User: My target is 3-dehydroquinate dehydratase from Buchnera aphidicola subsp. Acyrthosiphon pisum.

Target sequence: MKNNINILLINGPNLNLLGTRETEIYGDITLPDLLKNLEKRAKKLNMSLKHIQSNAEHVLIDKIHSSRKNINYIIINPAAFTHTSIAIRDALIAVEIPFIEIHISNIYSREDFRSHSWLSDISQGVICGLGLDGYHWALETISNRLIHLK

Starting 71-residue minibinder: SGEEAEAEELEMLENVEELFEEAAEKLQPGQKEVVIEYENEDGEPKVYIRFKAEDFDFWARFIKEMVERYR

Modelled complex:
């Protein structure tokens, strides 16, 4: 009944362009459309979904810091920051909020510079290559896990 | 082409589901993590999922639910 499980969805650089470019690869669902769908699904699961997208690393870091009081779980698609941001890694360690890392495409292809994540070893899980279904998968998995812990 | 894309998605998910079933048979006591990797027939890596073994049952159930949604 009353249970405020609060999820923060973080989207990194360039994900504001989802649904407007490379639609043969990523589809034509925009980020606002995806967020509306995820918010409706979270509500049905008795969870609140908050979200942020930024191209600026410090904006994401500050949001992670401010989440300490009220966020129970994070879903993060770090985009290019996956491969470059020790700072986001350290922010996630510091707040000790569990998180699932997602990527729309498979980042573990044969290109070496895309094969390393600064986040994956400290995450509760990694989902690559399921397209936008990866967002839904992460949300549902969190719901199932947290329902059993109540 | 929309029907072909949906059929390809279902086939991929069914293969991923089979990989979860194989991982369940090979899961060892004390194992900390599970990795599910799917490559298509051309050898292209398409799916990578890594998670803590303690969460295995939740993840395995969700893939079954995803497969059912596409049928």

What does the site look like?

Advisor: It centres on a target strand, Val126 to Cys128, and a helix carrying Asp133, Trp137, Glu140, Thr141 and Arg145. The binder's second strand pairs with that strand through backbone hydrogen bonds, while its second helix lies against the target helix. Every structure and outcome here is computed, and none comes from a binding measurement.

User: What does p.Tyr48Thr do in the binder's second strand?

Advisor: This candidate ranks worse than the start. Tyrosine rests against target Tyr108, Val126 and Cys128. Threonine keeps the Tyr108 contact and the backbone hydrogen bond to Cys128, and adds a bond to target Asn106, but covers less of the strand. These contacts alone do not settle the cause.

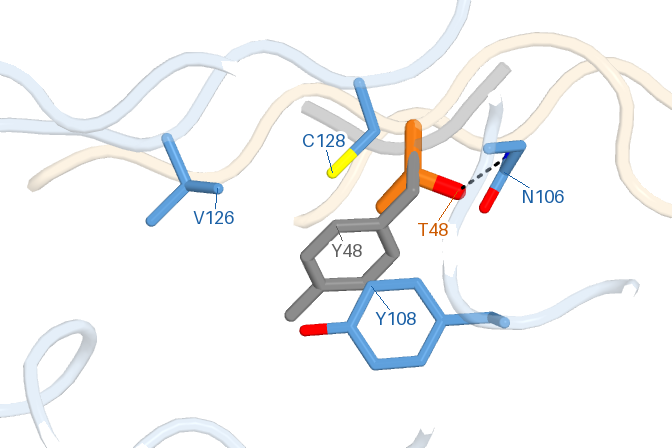
Close-up of p.Tyr48Thr, with the old side chain gray, the new one orange, and target Asn106, Tyr108, Val126 and Cys128 blue. These views use one predicted model apiece and draw its polar contacts as dashes; the discussion ignores those that don't recur across predictions.

User: And p.Ile49Trp, next along the strand?

Advisor: The modelled interface deteriorates. Isoleucine touches target Trp137, and tryptophan also reaches Ile127. However, binder Tyr48 loses contact with target Val126, and binder Phe58 with target Asn144. Although other contacts form, the bulky ring may disturb the surrounding fit.

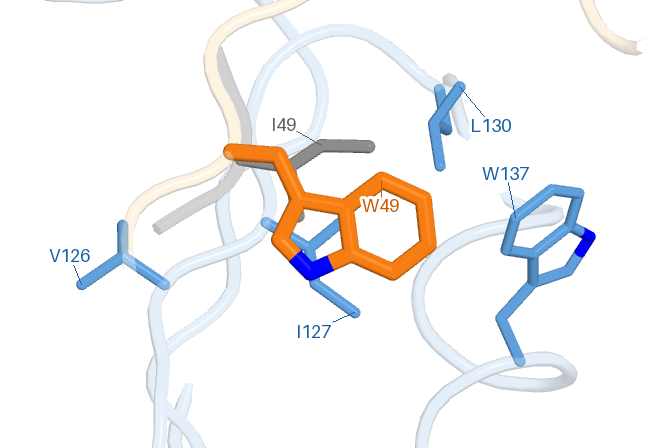
The mutation p.Ile49Trp beside target Val126, Ile127, Leu130 and Trp137.

User: How does p.Arg50Leu fare?

Advisor: Predicted binding is weaker. This strand arginine hydrogen-bonds to target Ser123 and the backbone of Ser120. Leucine preserves the backbone pairing and contact with target Val126, but its side chain cannot form hydrogen bonds, which plausibly explains the loss.

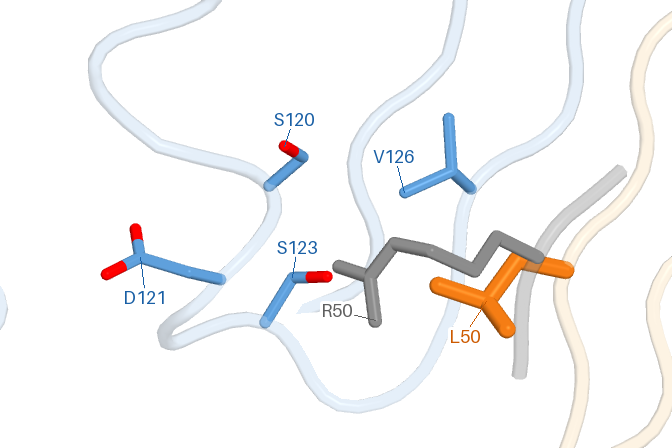
The mutation p.Arg50Leu with target Ser120, Asp121, Ser123 and Val126.

User: What about p.Val47Ser, on the same strand?

Advisor: It brings a predicted loss, so the start remains the current lead. Both residues touch target Leu130. Valine probably suits that greasy neighbour better than small, polar serine, and it generally favors a strand conformation.

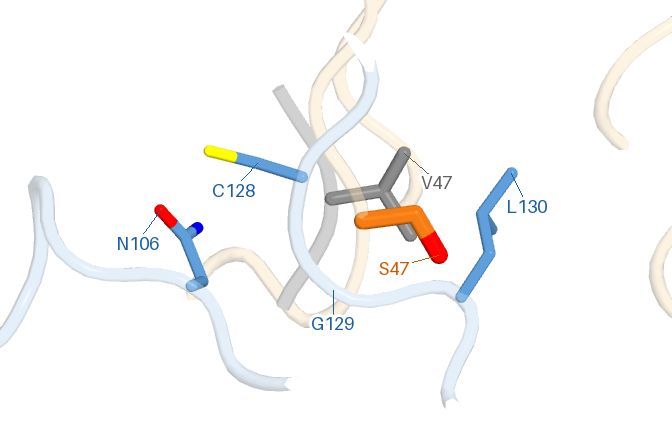
The mutation p.Val47Ser near target Asn106, Cys128, Gly129 and Leu130.

User: What happens with p.Trp59Tyr in the second helix?

Advisor: There is a large predicted gain, and this candidate becomes the current lead. Tryptophan sits against target Ile127, Trp137 and Thr141. Tyrosine retains those contacts and adds a hydrogen bond to Thr141. A smaller aromatic ring with a hydroxyl appears to suit this partly polar patch.

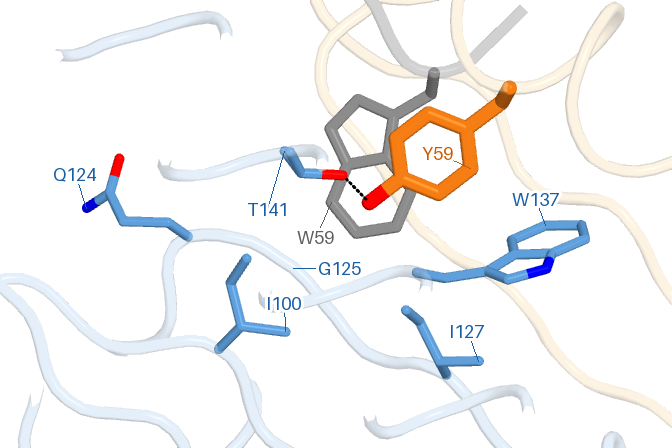
The mutation p.Trp59Tyr among target residues including Ile127, Trp137 and Thr141.

User: And p.Met66Leu, further along that helix?

Advisor: The modelled interface improves, so Leu66 joins Tyr59 in the current lead. Both methionine and leucine lie against target Asp133 and Trp137, so the contacts do not explain the difference. Less flexible leucine may settle there at a lower cost.

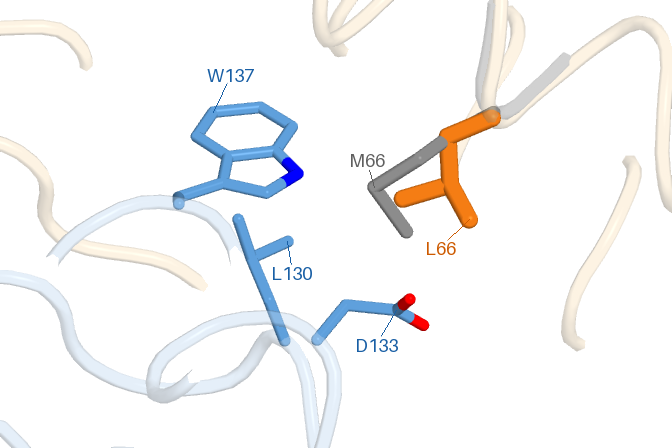
The mutation p.Met66Leu with target Leu130, Asp133 and Trp137.

User: What does p.Lys46Met do in the second strand?

Advisor: It ranks about level with the current lead and is not kept. Lysine only grazes target Asn106, Cys128 and Gly129, as does methionine, so the charge seems to matter little.

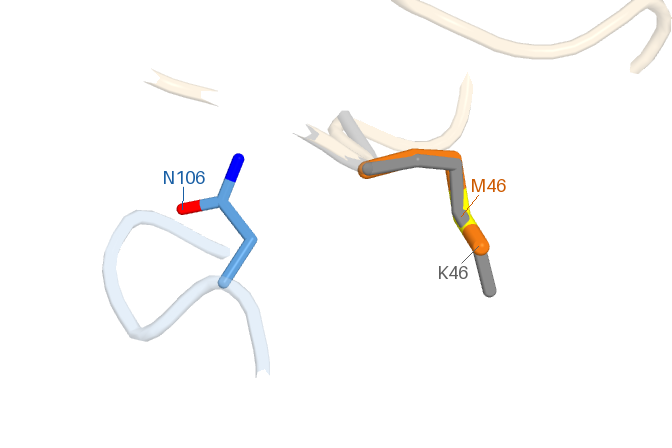
The mutation p.Lys46Met beside target Asn106.

User: And p.Lys46Ser?

Advisor: Predicted binding is essentially unchanged, and lysine stays. Where lysine makes glancing contacts, serine forms a backbone hydrogen bond to target Asn106, without evident benefit.

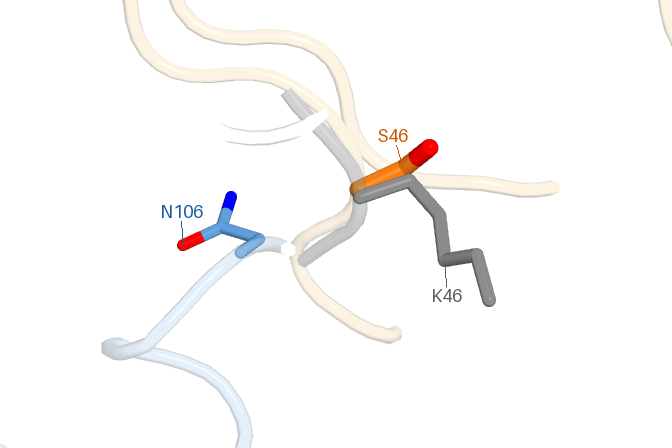
The mutation p.Lys46Ser beside target Asn106.

User: How about p.Glu9Tyr in the first helix?

Advisor: Predicted binding is stronger, and Tyr9 enters the current lead. Glutamate has no consistent target contact, and in the starting design it sits near the similarly negative target Asp133. Tyrosine lies against target Leu130 and Asp133, hydrogen-bonding to Asp133 and the Leu130 backbone. Binder Tyr70 also gains a bond to Asp133, and binder Phe20 meets target Trp137. Both the new contacts and the removal of a negative charge may contribute.

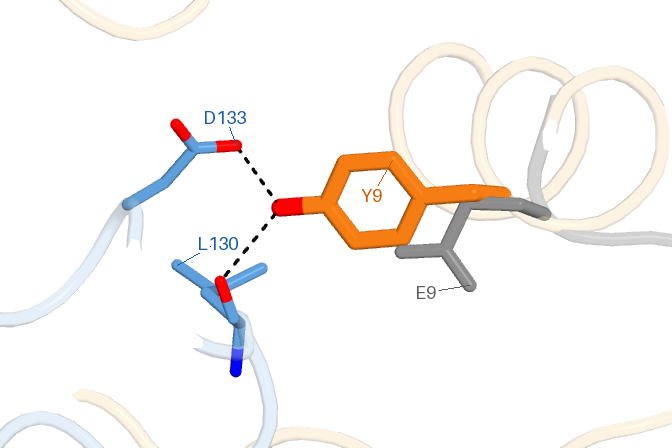
The mutation p.Glu9Tyr with target Leu130 and Asp133.

User: What does p.Tyr48Leu do on this lead?

Advisor: The ranking hardly moves, so tyrosine stays. Leucine keeps the contacts with target Tyr108 and Cys128, including the backbone bond, but no longer reaches Val126. Binder Arg50 also loses its bonds to target Ser120 and Ser123, suggesting that they are dispensable in this setting.

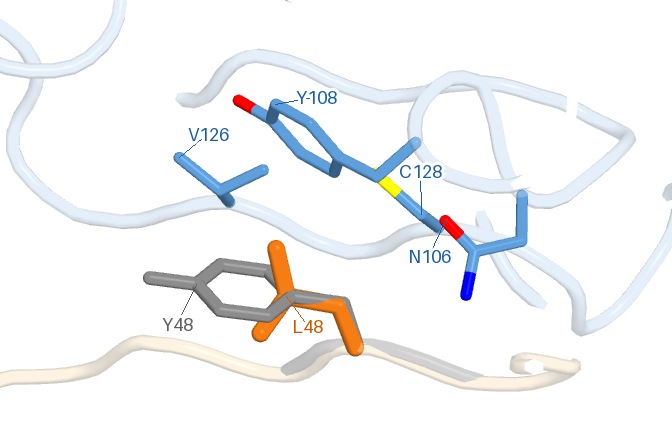
The mutation p.Tyr48Leu with target Asn106, Tyr108, Val126 and Cys128.

User: And p.Tyr48Asn?

Advisor: It also ranks about the same and is not adopted. Asparagine retains the target Tyr108 contact and Cys128 backbone bond, giving up the same strand coverage as threonine. Lost coverage alone therefore cannot explain the threonine result, which may reflect its branched shape or the different lead.

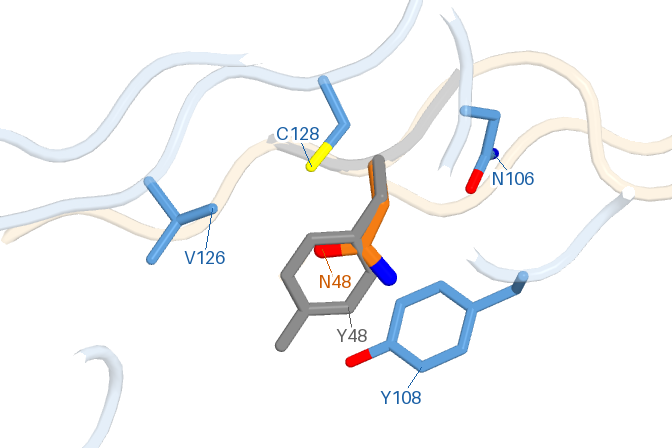
The mutation p.Tyr48Asn with target Asn106, Tyr108, Val126 and Cys128.

User: What comes of p.Lys46Leu?

Advisor: There is no appreciable predicted gain or loss, and the current lead stands. Like lysine, leucine merely brushes target Asn106, Cys128 and Gly129. Contacts shift elsewhere, including a new salt bridge from binder Glu39 to target Arg110, with no net advantage.

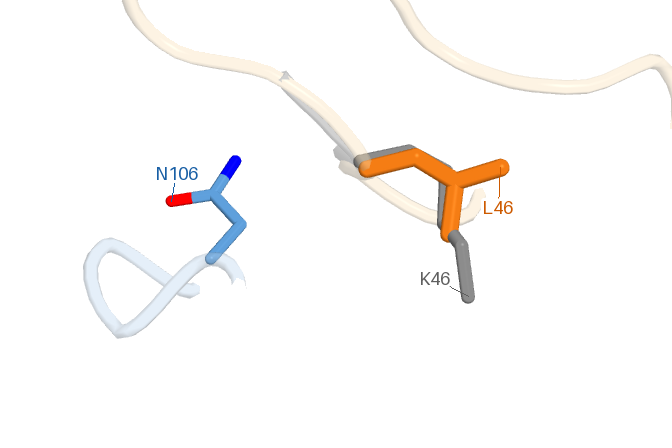
The mutation p.Lys46Leu beside target Asn106.

User: How does p.Pro45Leu fare, in the loop before that strand?

Advisor: The modelled interface is about as good, and proline is retained. Proline touches target Ser109 and makes a backbone hydrogen bond to it. Leucine makes both kinds of contact with target Asn106 instead, apparently an even trade.

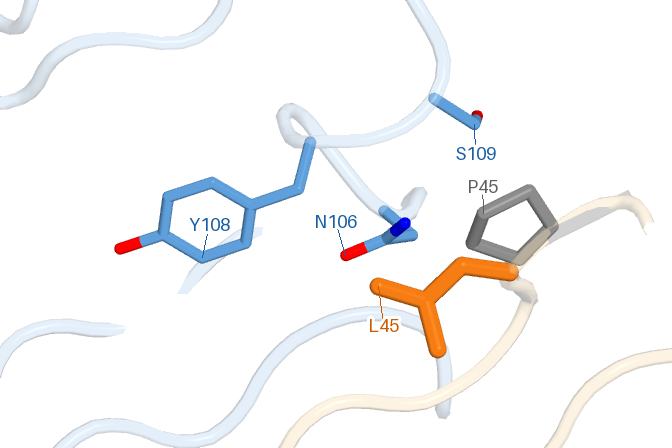
The mutation p.Pro45Leu near target Asn106, Tyr108 and Ser109.

User: And p.Phe62Leu in the second helix?

Advisor: Predicted binding stays much the same, so the mutation is not carried forward. Both side chains lean on target Trp137 and Glu140, which suggests that this spot does not require an aromatic ring.

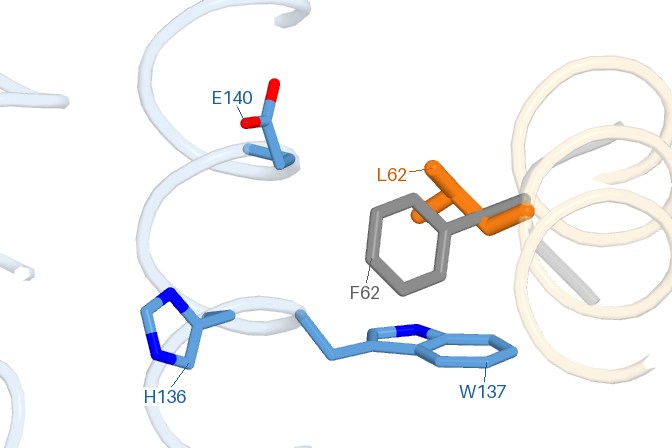
The mutation p.Phe62Leu with target His136, Trp137 and Glu140.

User: Which candidate ranks best overall?

Advisor: The one carrying p.Glu9Tyr/p.Trp59Tyr/p.Met66Leu. It ranks far better than the start, and its interface is predicted with confidence.

Its sequence: SGEEAEAEYLEMLENVEELFEEAAEKLQPGQKEVVIEYENEDGEPKVYIRFKAEDFDFYARFIKELVERYR

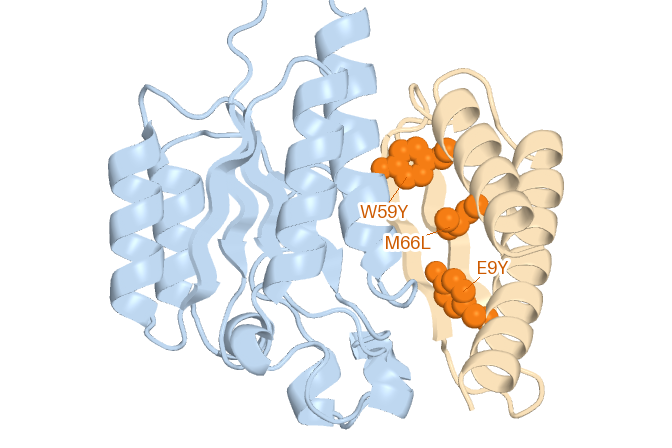
The whole final complex, with the target pale blue, the binder pale orange and side chains that differ from the start as orange spheres.

User: What does this target want from a binder?

Advisor: The predictions favor a binder strand whose positions 48 and 50 pair with the backbone of target Cys128 and Val126. Along it, they prefer hydrophobic Val47 against target Leu130, moderately sized Ile49 against target Trp137, and Arg50 reaching the target serines.

Around target Trp137, they favor a hydrophobic cover from binder Phe20, Phe62, Ile63 and Leu66. At its margins, tyrosines combine ring contact with hydrogen bonding: binder Tyr59 with target Thr141, and binder Tyr9 and Tyr70 with target Asp133. Binder Asp55 adds a salt bridge to target Arg145.

Binder positions 45, 46 and 62 tolerate the replacements tried, while 48 accepts leucine or asparagine on the later lead. The predictions argue against serine at 47, tryptophan at 49, leucine at 50 and threonine at 48, at least in the starting design, and against leaving glutamate at 9 near target Asp133.